Mutating a nanobody against a RelE/ParE family toxin

The target was a type II toxin-antitoxin system RelE/ParE family toxin from Alphaproteobacteria, possibly a single domain of it.

Target sequence: MQPPVNVLQACFYMSKSGRQPVREWLLEMTREDRPTIGEDIKTLEYCWPVGMPRCRAIKGVRHMYEVRSNISDGRTARVLFLLNGGQMVLLHGFLK

Starting nanobody, numbered sequentially along the chain: EVQLVESGGGLVQAGGSLRLSCVASGIGRNLEFMAWYRQPPGNERDWVATIAVDLIIYADSVKGRFTVSRDNAKNTLYLQMNSLEPEDTATYYCWDYVDDIWGQGTLVTVSS

Predicted complex (target, then binder):
Amino acid sequence: MQPPVNVLQACFYMSKSGRQPVREWLLEMTREDRPTIGEDIKTLEYCWPVGMPRCRAIKGVRHMYEVRSNISDGRTARVLFLLNGGQMVLLHGFLK
Amino acid sequence: EVQLVESGGGLVQAGGSLRLSCVASGIGRNLEFMAWYRQPPGNERDWVATIAVDLIIYADSVKGRFTVSRDNAKNTLYLQMNSLEPEDTATYYCWDYVDDIWGQGTLVTVSS
Repeated sequence: MQPPVNVLQACFYMSKSGRQPVREWLLEMTREDRPTIGEDIKTLEYCWPVGMPRCRAIKGVRHMYEVRSNISDGRTARVLFLLNGGQMVLLHGFLK
Repeated sequence: EVQLVESGGGLVQAGGSLRLSCVASGIGRNLEFMAWYRQPPGNERDWVATIAVDLIIYADSVKGRFTVSRDNAKNTLYLQMNSLEPEDTATYYCWDYVDDIWGQGTLVTVSS
């Protein structure tokens, strides 16, 4: 059922072993940076579609995208996700 | 320093099979977010398949014929290619999403 408020619903990918890589990675982020990343993900949930510079389509890979967050120390947090129906399945996070 | 080296390419008849390898060196992490691409002669590089942790997705043109697998003990990503067609002729590349690193490529030629 489509959510009445959100365009997309973000969820954490869970591997066969039960790991949720993005959830675990977010818990490693600082109290300053974690909310920034979370708000950018939430922006995609409410405002999809969202383009550059906040969200990049992965060239040639259908339904694969990357959301980008400007965090402390001039770094960019990147979260790779798969778009499946109304879901943003969060696959991997890293800093650059 | 991360390096990816593809191997296993060659000449094969239509309907045949070939297994490509992508060996990673200098990686201090598992090969969790990798992809295979191919570049047909005179064309742009096309996406073939992606592995993201346990999730594997394929381009429609290869689905059911190609299989990706990974051996973490050998830091190696594989592409098993079955029922090859002349349209599969290309230089095949592996790509690491995390560090945005490409291999040098391995040529696959499928003859009629």

All structures and effects on binding described here were estimated by a prediction model, not measured.

The first variant, Ala52Ile in CDR2, came out ahead of the starting design in the prediction. Alanine had only grazed target Leu91, whereas isoleucine rested against target Met64, Leu80, Leu91 and His92, probably filling space over this largely hydrophobic patch. Nearby, binder Asp54 gained a hydrogen bond to target Tyr13, while binder Phe33 lost touch with target Leu91 and His92. This variant became the reference, the design to be mutated next and compared against.

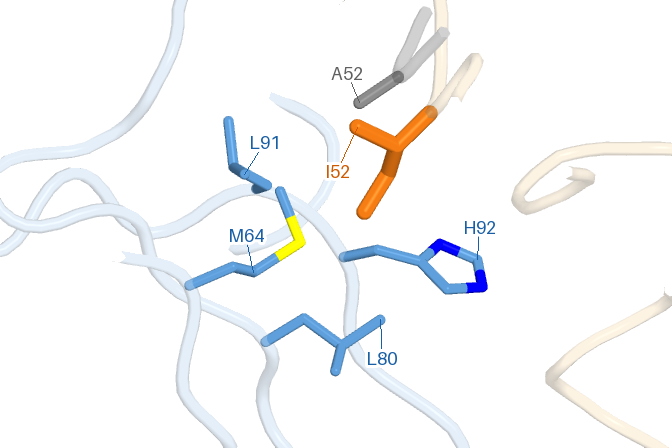
Ala52Ile is shown with the old side chain in gray, the new one in orange, and target Met64, Leu80, Leu91 and His92 in blue. Here and below, any dashes link polar atoms that lie close in one sampled model; some don't hold up in repeat predictions, and the text doesn't count them.

Asp54Gly and Leu55Pro, made together in CDR2, fell far behind in the prediction, and the nanobody could not be placed reliably. The aspartate had hydrogen-bonded to target Tyr13 and the backbone of Lys16, and the leucine had lain against target Tyr13 and Leu91. Glycine removes a side chain and proline restricts the backbone, so either could have upset the loop.

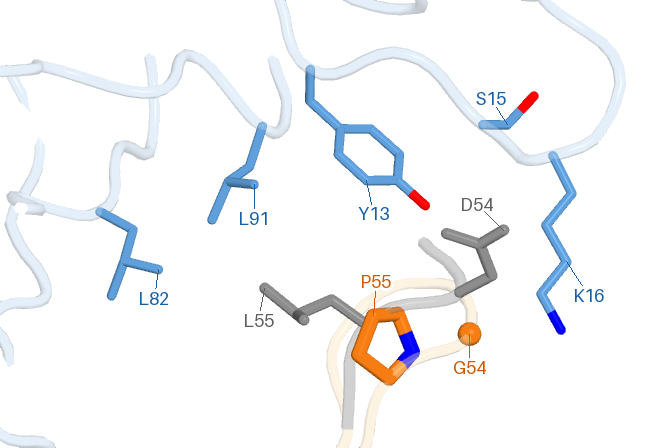
Asp54Gly and Leu55Pro are shown with target Tyr13, Ser15, Lys16, Leu82 and Leu91.

With Asp100Glu in CDR3, the prediction stayed about level. Aspartate had made no lasting contact, but the longer glutamate formed salt bridges with target Arg56 and Arg78. Meanwhile binder Tyr97 lost its hydrogen bond to target Glu66 and its contacts with Leu80 and Phe94, which may have offset the gains. The reference was unchanged.

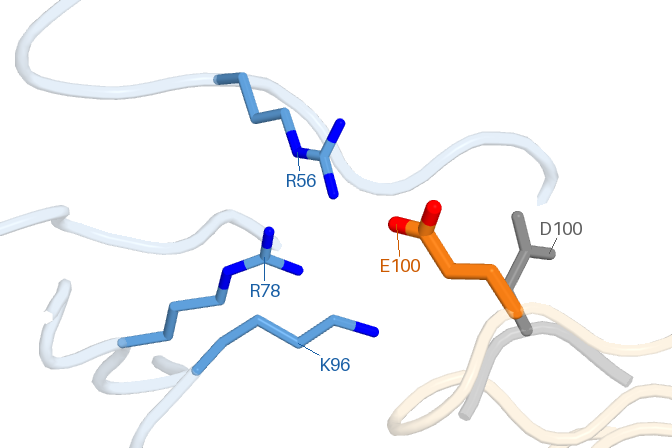
Asp100Glu is shown with target Arg56, Arg78 and Lys96.

The CDR2 pair Thr50Val and Asp54Tyr came out far behind, with no dependable predicted binding mode. Threonine had only brushed target Val61, while the aspartate had been hydrogen-bonded into the target loop carrying Tyr13 and Lys16. Exchanging that small acid for a large ring was the likelier cause, although this variant could not separate the two mutations.

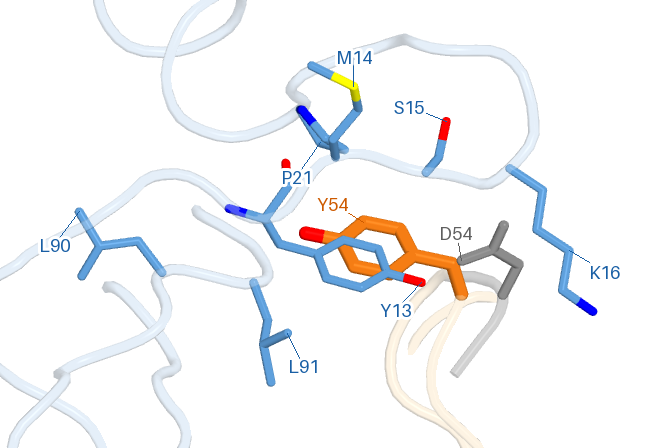
Asp54Tyr is shown with the variant laid onto the earlier design's pose, near target Tyr13, Ser15, Lys16 and Pro21.

Combining Tyr97His and Val98Leu in CDR3 put the variant far behind in the prediction. Histidine still met target Leu80 and Phe94, but lacked the tyrosine's contact with Ile58 and its hydrogen bonds to Arg56 and Glu66. Leucine stayed against target Phe94 without the backbone hydrogen bond that valine had made to Lys96. Both positions thus lost polar contacts, and neither could be blamed alone.

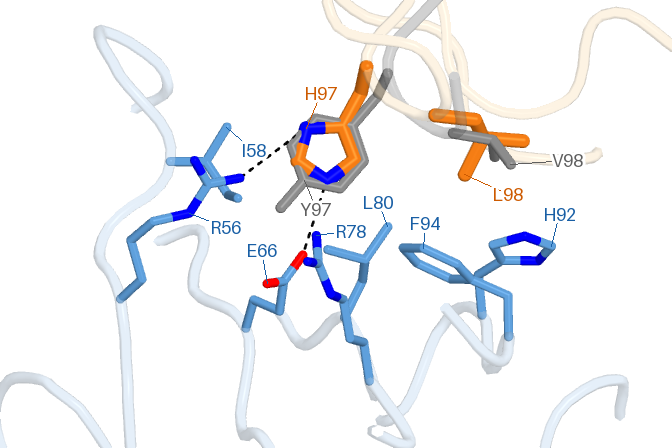
Tyr97His and Val98Leu are shown with target Arg56, Ile58, Glu66, Leu80 and Phe94.

Ile52Val in CDR2 with Tyr97Phe in CDR3 also finished far behind, and the predicted complex was too uncertain to interpret. Valine shortened the side chain that had covered target Met64, Leu80, Leu91 and His92. Phenylalanine lacked the hydroxyl available for hydrogen bonds to target Arg56 and Glu66. Both mutations were conservative, but they trimmed two well-engaged residues at once, and their shares in the loss remained unknown.

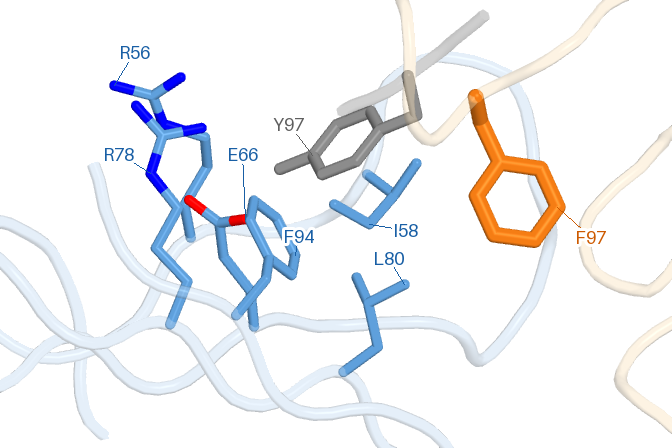
Tyr97Phe is shown with target Arg56, Ile58, Glu66, Arg78, Leu80 and Phe94.

Asp54Trp, on its own, came out far behind in the prediction. No trustworthy placement emerged, so the tryptophan's contacts could not be read. A bulky indole presumably could not replace a compact carboxylate hydrogen-bonded to target Tyr13 and the Lys16 backbone. Here, mutating binder position 54 was enough to cause a large loss.

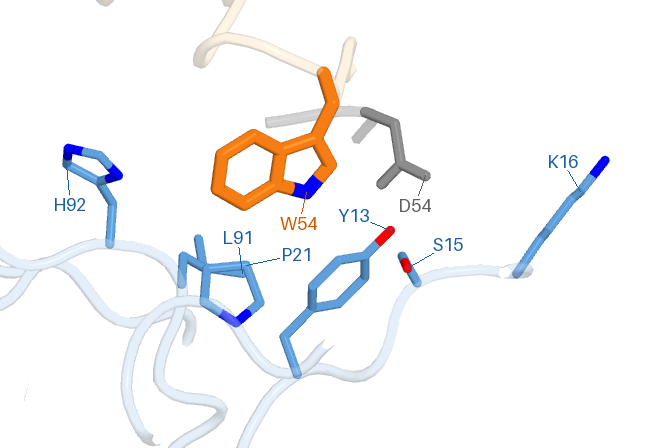
Asp54Trp is shown with target Tyr13, Ser15, Lys16 and Pro21.

Ile57Leu in CDR2 made little difference to the prediction. Isoleucine had been in faint contact with target Val61, Met64 and Leu82, and leucine was similarly loose against the first two, suggesting that branching mattered little here. A salt bridge appeared between binder Asp99 and target Lys96 without bringing an overall advantage, and the reference stood.

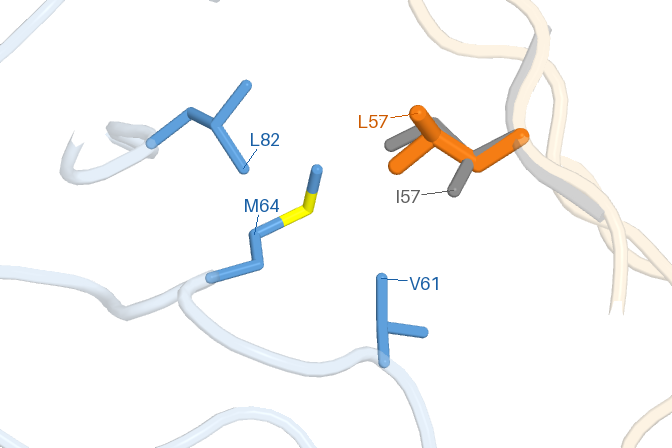
Ile57Leu is shown with target Val61, Met64 and Leu82.

The CDR3 mutation Asp99Asn ran roughly even with the reference and was not kept. Both side chains only skimmed target Lys96, so the negative charge had apparently contributed little. An added contact between binder Tyr97 and target Arg56 did not shift the outcome.

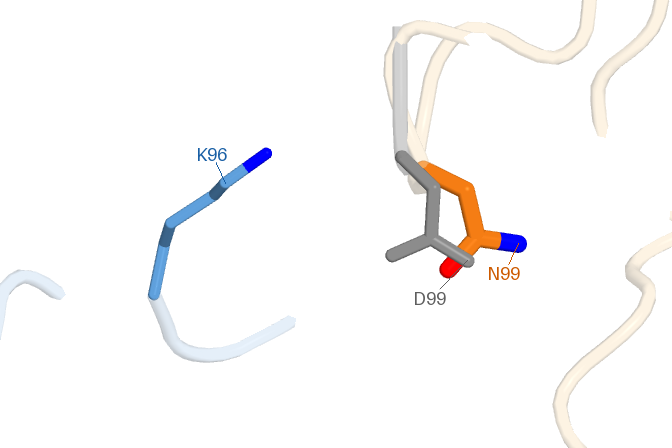
Asp99Asn is shown with target Lys96.

Phe33Ala in CDR1 came out far ahead in the prediction and became the reference. Phenylalanine had pressed against target Met64 and Leu80, while alanine made only light contact with Leu80 and His92. The contacts alone did not explain the gain. One possibility was that the ring had crowded binder Ile52, which used the same patch, and that removing it let the nanobody settle more comfortably.

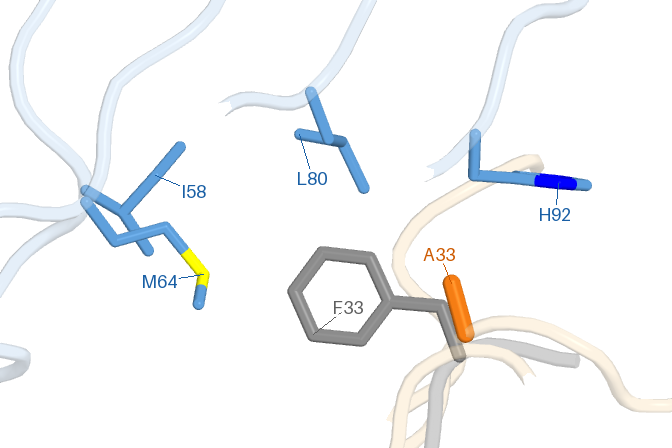
Phe33Ala is shown with target Ile58, Met64, Leu80 and His92.

Asp54Asn dropped far behind the new reference in the prediction. Asparagine lost the hydrogen bonds to target Tyr13 and the Lys16 backbone and stayed only loosely beside Tyr13 and Ser15. A new backbone hydrogen bond from binder Leu55 to target Tyr13 did not compensate. Since asparagine is almost the same size as aspartate, the result pointed to the carboxylate itself, whose charged oxygens are both good hydrogen-bond acceptors.

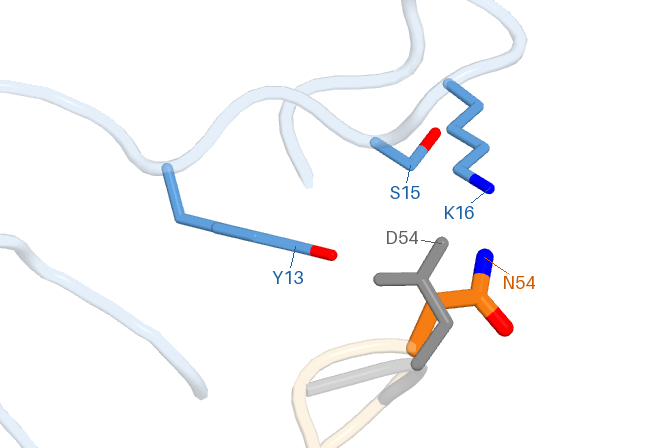
Asp54Asn is shown with target Tyr13, Ser15 and Lys16.

Ile57Leu, now in the presence of binder Ala33, came out about level. Leucine leaned on target Leu82, where isoleucine had hovered near Val61 and Met64. Trading one hydrophobic neighborhood for another brought no clear predicted benefit, and isoleucine stayed.

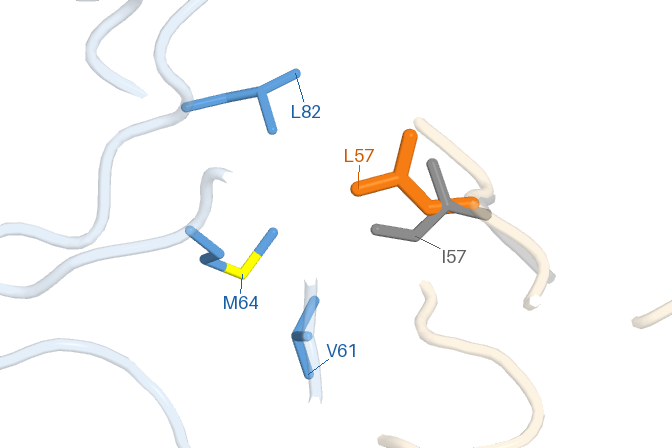
Ile57Leu is shown with target Val61, Met64 and Leu82.

Repeating Asp99Asn on this reference left the prediction essentially where it was. Acid and amide again made only marginal contact with target Lys96. The same exchange that had been so costly at binder position 54 was harmless here, presumably because this aspartate held no steady hydrogen bond. The mutation was not adopted.

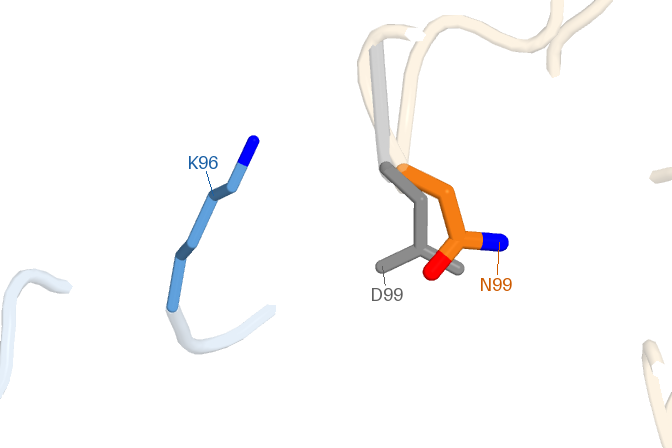
Asp99Asn is shown with target Lys96.

Ile56Ala in CDR2 together with Asp100Glu came out ahead in the prediction, and both entered the reference. Neither residue at binder position 56 contacted the target consistently. At position 100, aspartate had just reached target Lys96, whereas glutamate formed salt bridges with Arg56, Arg78 and Lys96. Better reach into this basic cluster was a plausible explanation. However, Asp100Glu alone had been neutral on an earlier reference, and Ile56Ala might have acted indirectly, so the credit belonged to the pair.

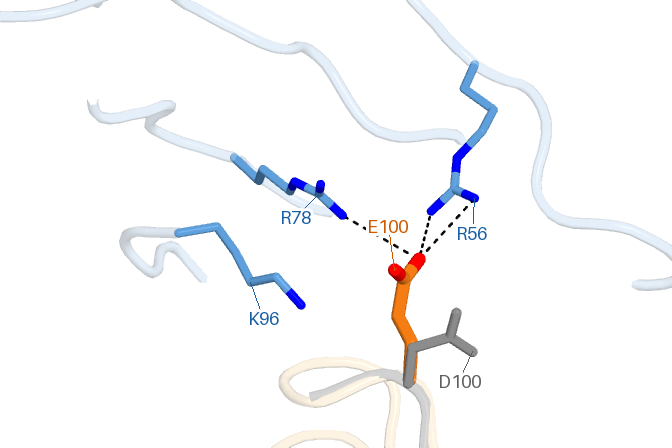
Asp100Glu is shown with target Arg56, Arg78 and Lys96.

For Asp54Ile, the prediction put the variant far behind. Isoleucine still lay against target Tyr13 and Ser15, but its side chain could not hydrogen-bond to Tyr13 or the Lys16 backbone. Binder Val53 also lost target Tyr13, although it and Ile52 gained contact with target His92. Occupying the site was apparently not enough without the aspartate's polar interactions.

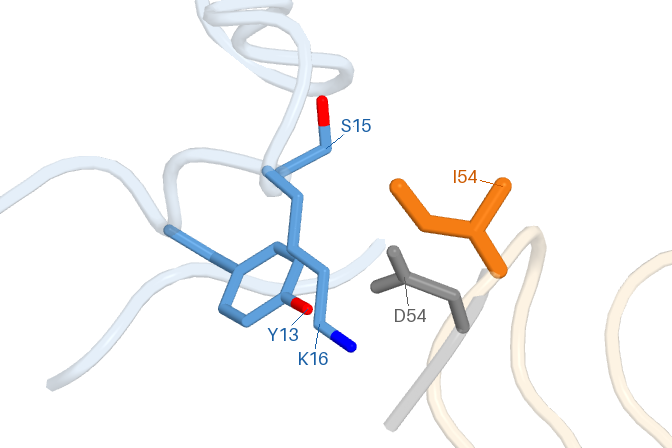
Asp54Ile is shown with target Tyr13, Ser15 and Lys16.

Tyr97His, this time alone, came out neither clearly ahead nor behind and was not retained. In this reference, tyrosine lay against target Ile58, Met64 and Leu80 without its earlier hydrogen bonds. Histidine contacted target Leu80 and Phe94 and hydrogen-bonded to Glu66, while binder Glu100 lost its salt bridge to target Lys96. The changes may have balanced. This raised suspicion of Val98Leu in the earlier pair, though the reference had changed in between.

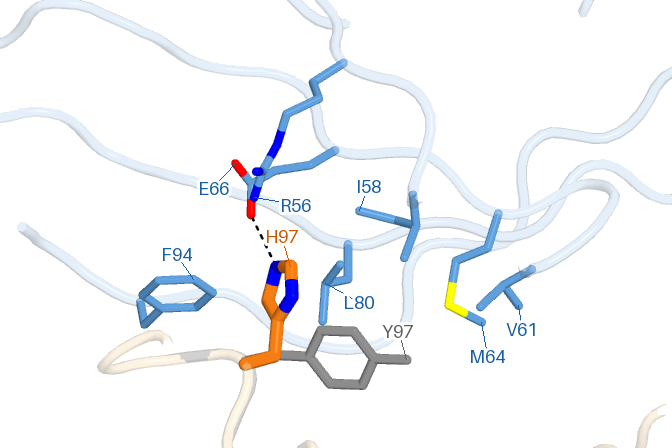
Tyr97His is shown with target Arg56, Ile58, Met64, Glu66, Leu80 and Phe94.

Ala33Gly in CDR1 with Val98Tyr in CDR3 landed far behind in the prediction. Glycine gave up the alanine's contact with target His92. Tyrosine preserved the valine's contacts with target Phe94 and Lys96 and added hydrogen bonds involving Arg78 and the Leu95 backbone, but binder Glu100 lost its salt bridge to Lys96. A more flexible CDR1 or a displaced CDR3 could have been responsible; the contacts did not settle which.

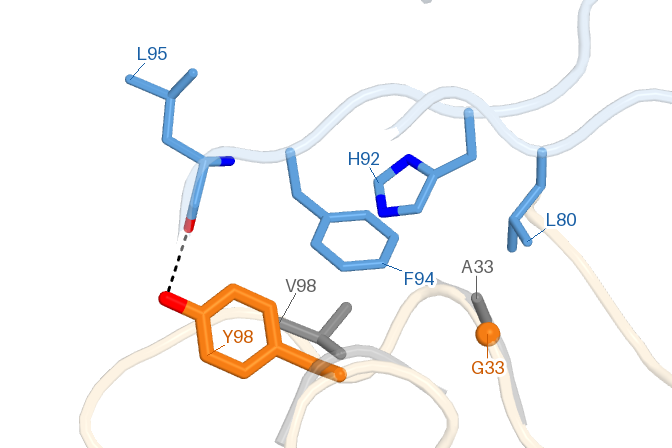
Val98Tyr and Ala33Gly are shown with target Leu80, His92, Phe94 and Leu95.

The best design overall carried Phe33Ala, Ala52Ile, Ile56Ala and Asp100Glu. It came out far ahead of the starting nanobody in the prediction, with a confidently modelled interface.

Final sequence: EVQLVESGGGLVQAGGSLRLSCVASGIGRNLEAMAWYRQPPGNERDWVATIIVDLAIYADSVKGRFTVSRDNAKNTLYLQMNSLEPEDTATYYCWDYVDEIWGQGTLVTVSS

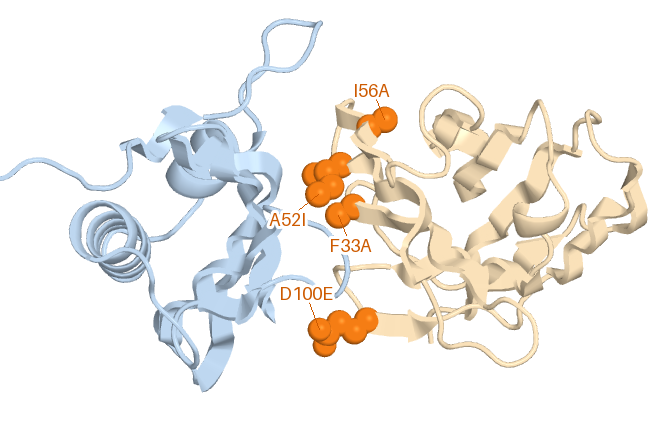
The final complex is shown with the target in pale blue, the binder in pale orange, and the side chains that differ from the start as orange spheres.

The predictions favored a binder that covered the target's hydrophobic strand residues Met64, Leu80 and Leu91 with isoleucine at position 52, alongside a small alanine at position 33 facing target His92. They were most insistent on binder Asp54, hydrogen-bonded to target Tyr13 and the Lys16 backbone and flanked by the hydrophobic Val53 and Leu55. Every replacement of that aspartate, alone or paired, fell far behind.

In CDR3, the predictions accepted tyrosine or histidine at position 97 over target Leu80, and favored keeping Val98 against target Phe94. Binder Glu100 suited the basic cluster of target Arg56, Arg78 and Lys96, although its advantage appeared only together with Ala56. The framework, never mutated, also contributed: Tyr37 hydrogen-bonded to the backbone of target Lys59, Trp47 lay against target Gly60 and Val61, and Asp60 paired with target Arg62. Binder positions 57 and 99 tolerated the conservative exchanges tried.

The predictions argued against replacing Asp54, restoring the large ring at position 33, or trimming positions 52 and 97 together. Glycine at position 33 and larger side chains at position 98 also warranted caution, though they had been tried only in pairs.